# Shaping a nanobody against a Novosphingobium cupin

A tryptophan on one strand of the target offers its broad ring to several side chains of our starting binder. The target is a cupin domain-containing protein from an unclassified Novosphingobium, possibly just one domain of it, and the binder is a 123-residue nanobody.

Target sequence: MFEALGGDVLKVPVTGSAVLRGGGDWRPSDTPGFWVKPLVEDADAGVRTWLMKSDPGANSALHSHGEIEQIYVLEGQFSDAEASYGPGDFIVRAPGAPHLTTCEAGSLSLVIYSPDARSRA

Starting nanobody: QVQLQESGGGLVQAGGSLRLSCTASGRTFSIARMGWFRQAPGKEREFVATVMVLFGLPDYADSVKGRFTISRDNAKNTVYLQMNSLKPEDTAVYYCAASERLFASRKEDYYYWGQGTQVTVSS

Predicted starting complex, target first:
């Protein structure tokens, strides 16, 4: 049985399942044209899953971060320096890999951030 | 390598306002989260406010919510802390901090620190 939780973002439930039913608002980012909707954020469980969408013509600055990033493209298209990605494509970015994003047509993706235990020096 | 430089500290009367700035230089593309911690004499350095660089999603300590606002100018690699309705308990050295992690909640997650700027709120 699903446990329906109100609110914008889920934690990993102690038992059973949880569902976010059409909930959660898109939050604008400081990068114009990029929007995020957190689905699961649970630091203790190490689970961070977002939806990310971009408006047509959105561009990001070059950036990197220490988390492993996994991206499943749901709609539209975005590009980086390596390739263009469309629906059904799945991308894994190494921790610390510099990247930037261009989105001529706009896009919607599922994004999962995971800690990288291997990054400890 | 990343260097952080704070400015904007000073002396202000209770109820007043100050705006702190912190500019990052060096390998700034590696900064994923940036913000402010503070340390009063005899106390541990504590979280004040941070924001994700790319996304601008701020996070605030409960003690400053509604009074402090963090913002960012990505073109200048600069984060600002607008501190309103200041109280004597806000007196501290304020440190700019940066992390290469998007999800950095503890001071141990921040590798880069500024030299600090004194904020003194008189009653």
């Amino acid at each position: 049985m699903f446990e329906a939780l109100g609110g914008d973002v889920l934690k990993v439930p102690v038992t059973g399942s949880a569902v976010l039913r059409g909930g959660g608002d898109w939050r604008p980012s400081d990068t114009p044209g990029f929007w995020v909707k957190p689905l699961v954020e649970d630091a203790d469980a190490g689970v961070r899953t977002w939806l990310m969408k971009s408006d047509p013509g959105a561009n990001s600055a070059l950036h990197s971060h220490g988390e492993i990033e996994q991206i499943y493209v749901l709609e539209g298209q975005f590009s980086d320096a390596e390739a263009s990605y469309g629906p059904g494509d799945f991308i894994v970015r190494a921790p610390g890999a510099p990247h930037l994003t261009t989105c001529e047509a706009g896009s919607l993706s599922l994004v999962i951030y995971s800690p990288d235990a291997r990054s400890r020096a | 390598q990343v260097q952080l430089q704070e400015s904007g500290g000073g002396l202000v009367q209770a109820g007043g306002s100050l705006r702190l700035s912190c500019t990052a230089s060096g390998r700034t593309f590696s900064i994923a989260r940036m913000g402010w911690f503070r340390q009063a004499p005899g106390k541990e350095r504590e979280f004040v406010a941070t924001v994700m660089v790319l996304f601008g999603l701020p996070d605030y300590a409960d003690s400053v919510k509604g009074r402090f606002t963090i913002s960012r100018d990505n073109a200048k690699n600069t984060v600002y802390l607008q501190m309103n309705s200041l109280k004597p308990e806000d007196t501290a050295v304020y440190y700019c901090a940066a992390s290469e992690r998007l999800f950095a909640s503890r001071k141990e997650d921040y590798y880069y620190w500024g030299q600090g700027t004194q904020v003194t709120v008189s009653s």

Every structure and every shift in binding described here is computed rather than measured. Numbering runs sequentially along each chain, without an antibody scheme. Each candidate is compared with the parent, meaning the best design so far.

At the start, the binder's CDR1 loop lies along target residues Leu62 to His65. CDR2 meets the target loop from Arg27 to Thr31, and CDR3 sits by the target's Gly66 and Glu67. Both CDR2 and CDR3 reach that tryptophan, Trp50.

## Candidate 1: F103N

Phe103 in CDR3 rests against the target's Arg48, Trp50, Glu67 and Tyr113, and its backbone hydrogen-bonds to Glu67. For this binder, F103N is predicted to hinder binding.

The model cannot place the variant reliably. In this parent, a small amide probably fails to make up for the lost aromatic packing.

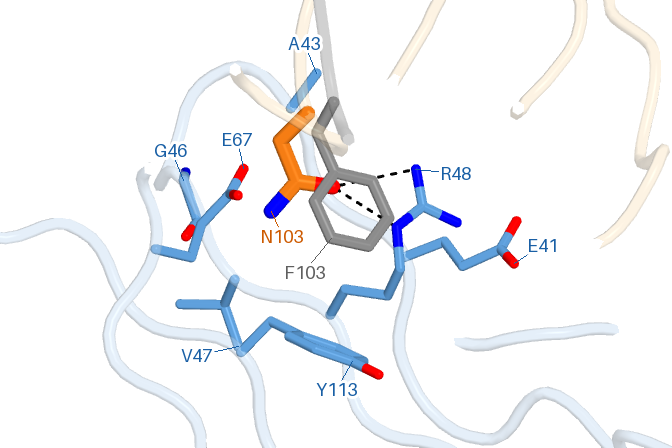
F103N near target Arg48, Glu67 and Tyr113, with the old side chain in gray, the new one in orange and target residues in blue. The close-ups each come from a single predicted structure, whose polar contacts are dashed; the text goes by what most predictions agree on, which may be fewer bonds.

## Candidate 2: F55I

Phe55 in CDR2 touches the target's Ser29, Val36, Trp50 and Met52, and shares a backbone hydrogen bond with Asp30. The binder bearing F55I falls far short of the parent in the prediction.

Its pose is uncertain, but the shorter, branched isoleucine may leave part of the ring's space empty.

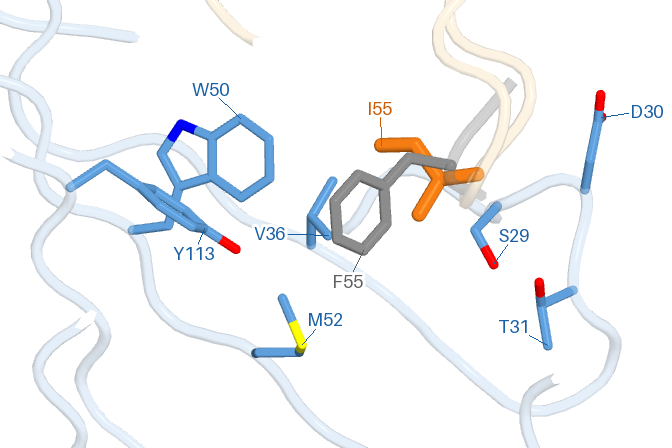
F55I laid onto the parent's pose, beside target Ser29, Val36, Trp50 and Met52.

## Candidate 3: F29L+G56Y+R101E

Phe29 in CDR1 lies against the target's Leu62, His63, Ser64 and Pro98, with a backbone hydrogen bond to Ser64. Gly56 in CDR2 grazes target Asp30, and Arg101 in CDR3 brushes target Gly66 and Glu67. This variant is predicted to lower affinity.

No dependable structure emerges, and the changes cannot be judged separately. Losing the ring and bringing a negative charge near Glu67 are both plausible costs.

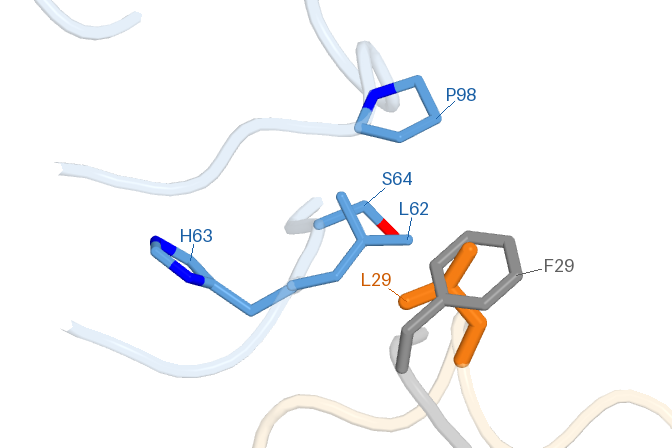
F29L among target Leu62, His63, Ser64 and Pro98.

## Candidate 4: F29S+A32G+R101S

The binder's Phe29 and Arg101 change again, now with Ala32 in CDR1, which leans on target His65. If these changes are introduced, binding is expected to suffer.

The new contacts are unresolved. All three changes shrink side chains, so lost packing is a reasonable guess.

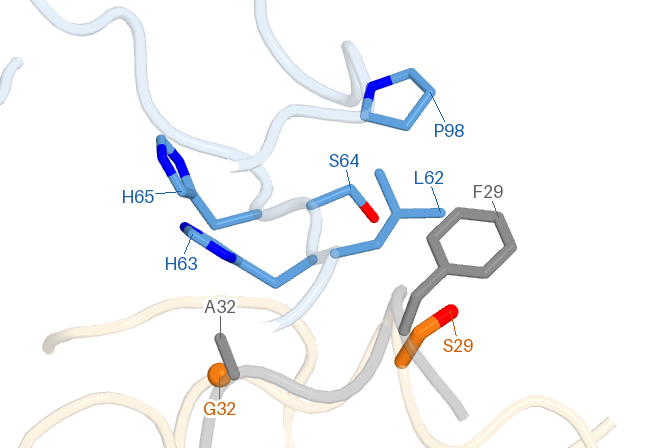
F29S and A32G beside target Leu62 through His65 and Pro98.

## Candidate 5: L54W

Leu54 in CDR2 contacts target Thr31 and His63, and its backbone hydrogen-bonds to Thr31. For this binder, L54W weakens predicted binding.

The variant has no trustworthy pose. One possibility is that the bulky indole lacks room beside the binder's Phe55.

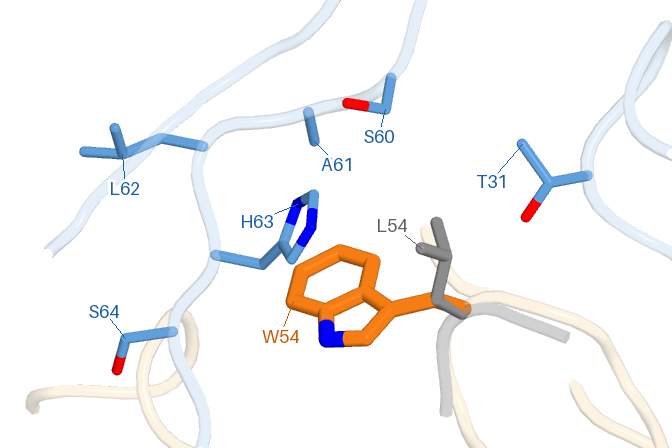
L54W near target Thr31, Ser60 and His63.

## Candidate 6: L57Q

Leu57 in CDR2 nestles against the target's Arg27, Val36 and Trp50. The binder bearing L57Q is computed to underperform the parent by a wide margin.

Where the glutamine settles is unclear, but a polar amide probably suits the greasy surface of Val36 and Trp50 poorly.

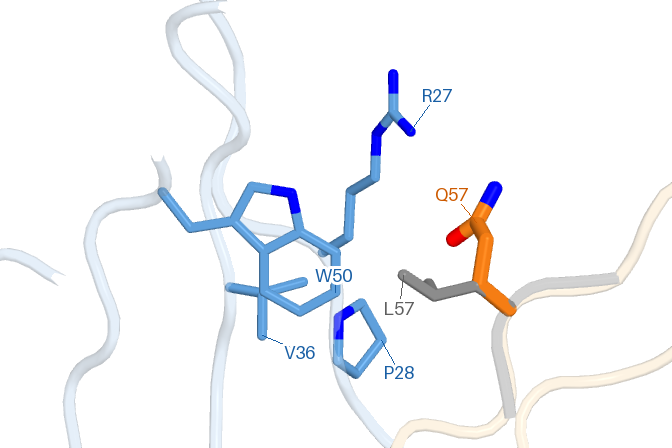
L57Q laid onto the parent's pose, with target Arg27, Val36 and Trp50.

## Candidate 7: F55I+R101Y+F103N

The binder's Phe55 and Phe103 both touch target Trp50 and its neighbours, while Arg101 only skims target Gly66 and Glu67. This variant is predicted to enhance affinity, and it becomes the parent.

Ile55 keeps the backbone bond to target Asp30 and the contact with Trp50. Tyr101 lies against target Gly66 and Glu67. Asn103 touches target Ala43 and Gly46, hydrogen-bonds to Arg48 and the Gly46 backbone, and keeps its backbone bond to Glu67.

Elsewhere, binder Met52 now meets target Arg48, and binder Arg33 comes close to that like charge. Binder Leu54 loses its packing with Thr31, and binder Leu57 with Trp50.

F55I and F103N each hurt alone, so context matters. The tyrosine may outweigh their costs, or the three may let the loops settle differently, but no variant isolates R101Y.

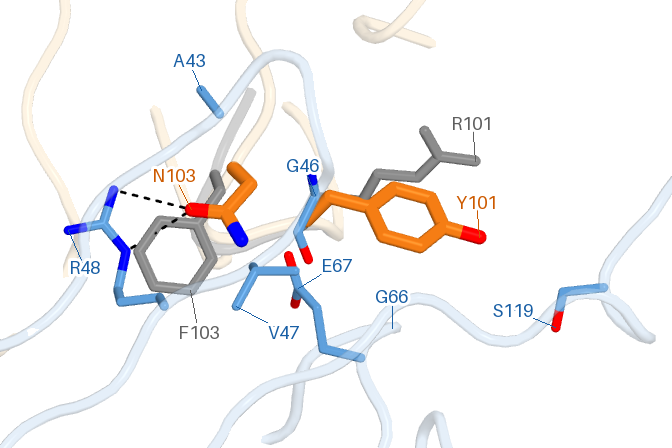
F103N and R101Y with target Ala43, Gly46, Arg48, Gly66 and Glu67.

## Candidate 8: A32S+R33E+L54V

In CDR1, Ala32 touches target His65 and Arg33 sits near target Arg48. Binder Leu54 contacts target His63 and makes backbone bonds to Asp30 and Thr31. With these changes introduced, the predicted verdict is severe impairment.

The model gives no reliable arrangement, so contacts cannot show which change is responsible.

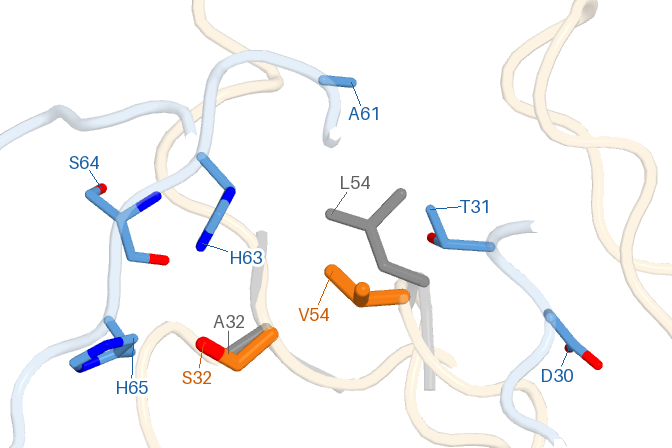
L54V and A32S laid onto the parent's pose, near target Thr31, His63 and His65.

## Candidate 9: L54W

Binder Leu54, still against target His63 and bonded to Asp30 and Thr31, now has isoleucine as its neighbour. For this binder, L54W is predicted to help binding, and it is carried forward.

Trp54 reaches the target's Phe34, Met52, Ser60 and His63 while keeping a backbone bond to Thr31. Binder Ile55 gains packing with Ser29 and backbone bonds to Ser29 and Thr31.

The same change hurt in candidate 5. Phe55 used to touch target Met52, so trimming it may have opened room for the indole, although the two parents also differ in CDR3.

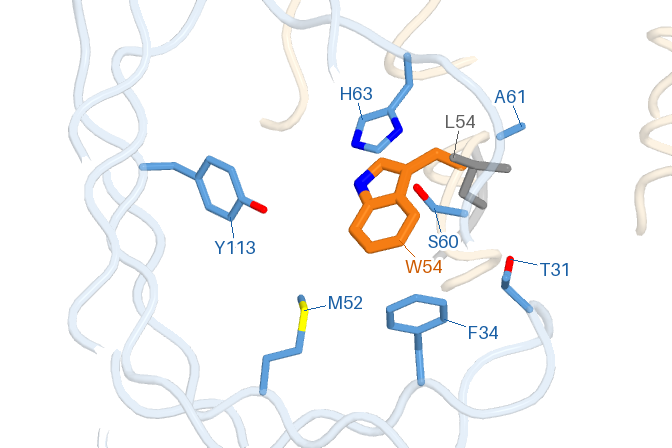
L54W among target Thr31, Phe34, Met52, Ser60 and His63.

## Candidate 10: G56T

Binder Gly56 now shares a backbone hydrogen bond with target Asp30. The binder bearing G56T underperforms the parent in the model.

Thr56 touches Asp30 and makes a backbone bond to Thr31, but neighbouring Ile55 loses backbone bonds to target Ser29, Asp30 and Thr31. Glycine probably permits a loop shape that branched threonine disturbs.

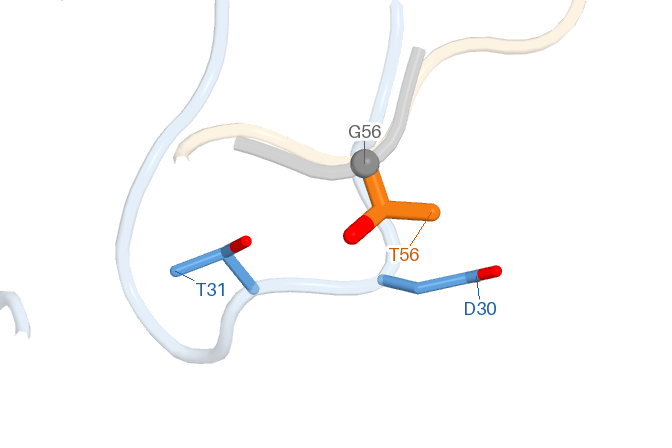
G56T beside target Asp30 and Thr31.

## Candidate 11: P58F

Pro58 in CDR2 hydrogen-bonds through its backbone to target Arg27. If P58F is introduced, binding is expected to improve, so it joins the parent.

Phe58 keeps that bond and adds packing against target Asp30, while the binder's framework residue Arg72 gains a salt bridge to the same aspartate. The benefit likely comes from enclosing Asp30 more fully while preserving the backbone pairing.

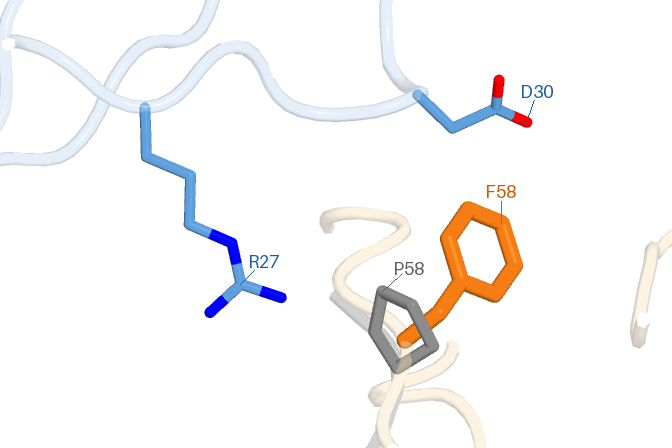
P58F with target Arg27 and Asp30.

## Candidate 12: S30V+G56N+S105T

Ser30 in CDR1 grazes target Ser64, binder Gly56 bonds to the target Asp30 backbone, and Ser105 in CDR3 just reaches target Ala43. This variant is predicted to lower affinity sharply.

Val30 stays peripheral, Asn56 hydrogen-bonds to Asp30, and Thr105 rests on Ala43. Binder Trp54 and Asn74 gain contacts with Asp30, and Ile55 with target Val36. However, binder Ala32 leaves His65, and backbone bonds from Trp54 to Thr31 and from Ile55 to Ser29 disappear. Replacing glycine may again distort CDR2, though the other changes could contribute.

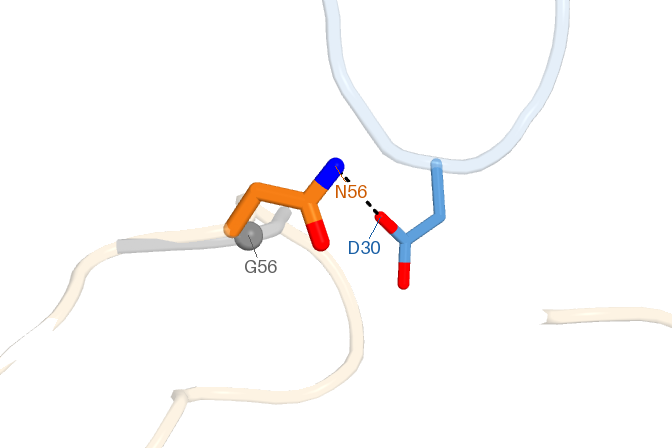
G56N beside target Asp30, with the parent laid onto the new pose.

## Candidate 13: S105N

Binder Ser105 has only a glancing contact with target Ala43. For this binder, S105N is predicted to be about neutral, and the parent stays.

Asn105 and Asn103 both settle against Ala43. Extra contact at this edge apparently adds little.

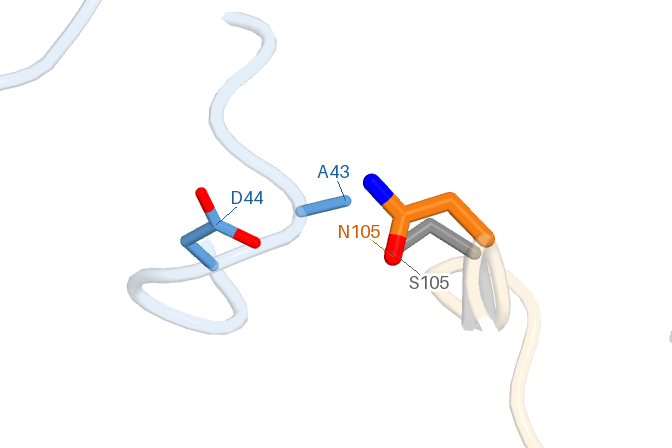
S105N near target Ala43 and Asp44.

## Candidate 14: F29H+G56N+L57G

Binder Phe29 lies on target Leu62, Ser64 and Pro98. In CDR2, Gly56 bonds to target Asp30, and Leu57 touches target Arg27, Ser29, Val36 and Trp50. The binder bearing these changes is computed to trail the parent badly.

Its placement is uncertain. Weakening two hydrophobic contacts while moving the flexible point of CDR2 could explain the drop.

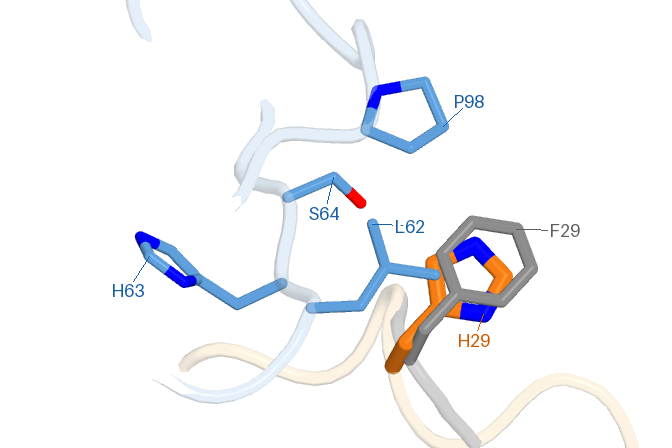
F29H with target Leu62, His63, Ser64 and Pro98.

## Candidate 15: L57M

Binder Leu57 spans the target patch formed by Arg27, Ser29, Val36 and Trp50. Variant L57M is predicted to roughly preserve affinity, and it is not adopted.

Met57 packs only against Ser29, and binder Phe58 loses its backbone bond to Arg27. These contacts do not explain the tolerance. Staying hydrophobic may matter, given how glutamine fared in an earlier parent.

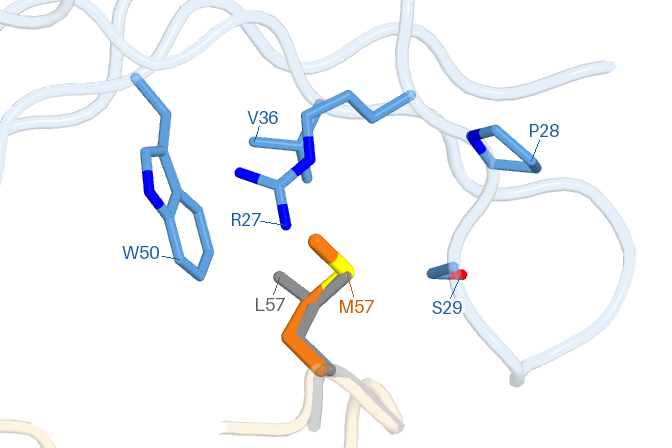
L57M among target Arg27, Ser29, Val36 and Trp50.

## Candidate 16: F29Y+I55A+Y101T

Binder Phe29 touches target Leu62, Ser64 and Pro98, and Tyr101 covers target Gly66 and Glu67. Binder Ile55 contacts target Ser29, Phe34 and Trp50, with backbone bonds along Ser29 to Thr31. If these changes are introduced, a large loss of binding is expected.

No firm pose is available. Alanine and threonine probably give up useful packing, and the added hydroxyl at position 29 cannot be judged separately.

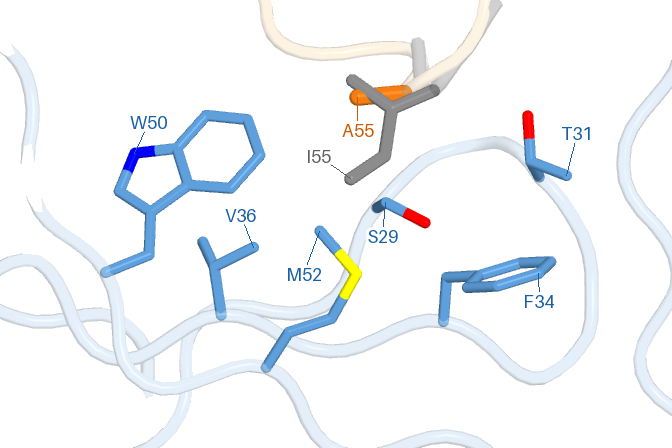
I55A laid onto the parent's pose, near target Ser29, Phe34 and Trp50.

## Candidate 17: R33E

Binder Arg33 sits close to target Arg48, one positive charge beside another. For this binder, R33E is predicted to hinder binding severely.

Glu33 hardly reaches Arg48, and no salt bridge appears. Binder Leu102 gains a backbone bond to Arg48, and Asn103 a hydrogen bond to target Glu67, so the contacts leave the loss unexplained. Arg33 might support the binder's own loops, which would also fit candidate 8.

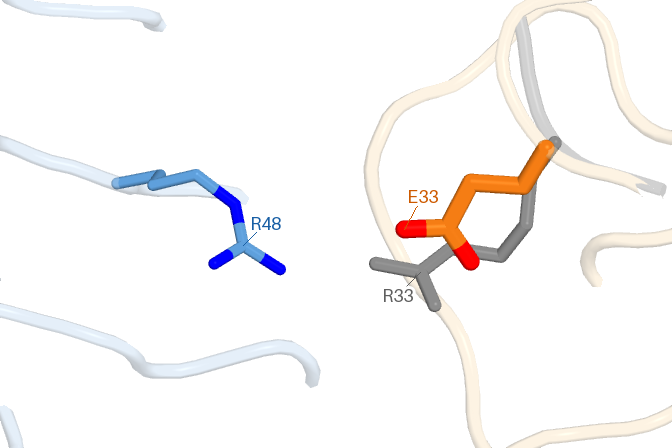
R33E beside target Arg48.

## Candidate 18: M52Q

The binder's Met52, in CDR2, lies against target Arg48 and Trp50. The binder bearing M52Q performs far below the parent in the prediction.

Gln52 only brushes Trp50. Binder Ile55 and Gly56 lose backbone bonds to target Thr31 and Asp30 respectively, and Leu57 leaves target Arg27. Methionine's nonpolar packing probably helps hold the whole loop in place.

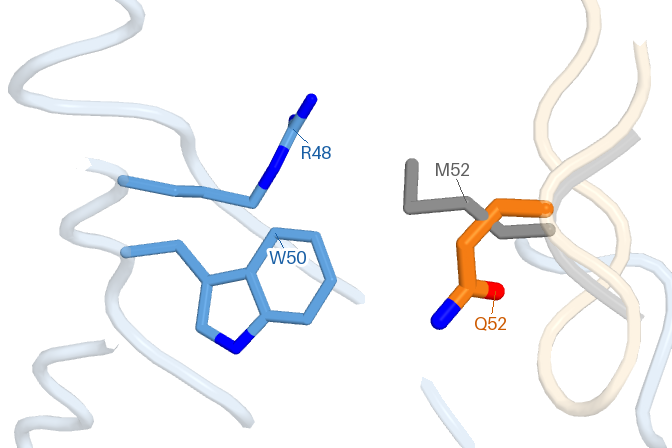
M52Q with target Arg48 and Trp50.

## What this target wants

The best design is candidate 11, which carries L54W+F55I+P58F+R101Y+F103N. It is predicted to bind far better than the start, and its modelled interface is confident.

Final nanobody: QVQLQESGGGLVQAGGSLRLSCTASGRTFSIARMGWFRQAPGKEREFVATVMVWIGLFDYADSVKGRFTISRDNAKNTVYLQMNSLKPEDTAVYYCAASEYLNASRKEDYYYWGQGTQVTVSS

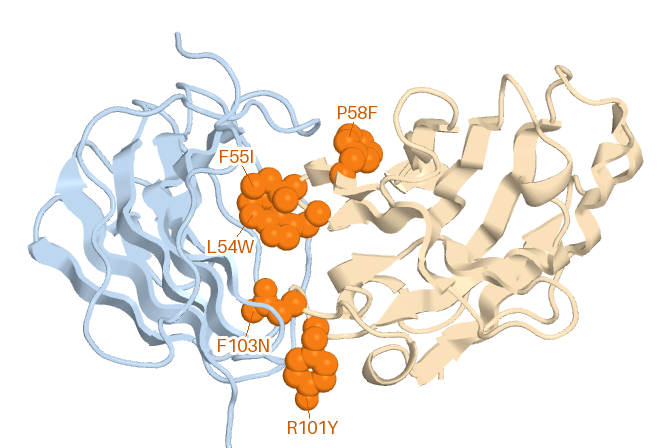
The final complex, with the target in pale blue, the binder in pale orange and side chains that differ from the start as orange spheres.

The predictions favor a hydrophobic CDR2 whose backbone pairs with the target's Ser29 to Thr31. On the binder, that means methionine at 52 against target Trp50, tryptophan at 54 alongside the smaller isoleucine at 55, glycine at 56, and leucine or methionine at 57. Phenylalanine at 58 and the framework's Arg72 close around target Asp30.

In CDR3, they favor aromatic Tyr101 with hydrogen-bonding Asn103, a pairing tested only alongside the change at position 55. Glu100 and Leu102, never varied, hold the target's His65 to Glu67 stretch. In CDR1, Phe29 and Ala32 supply packing and seem worth keeping, although they were changed only in combinations.

The predictions argue against glutamine at binder positions 52 or 57, a side chain at 56, and reversing the charge of Arg33 simply because it faces another arginine. They also show that a change belongs to its context, since F55I, F103N and L54W each lose alone in the starting nanobody and all appear in the best design.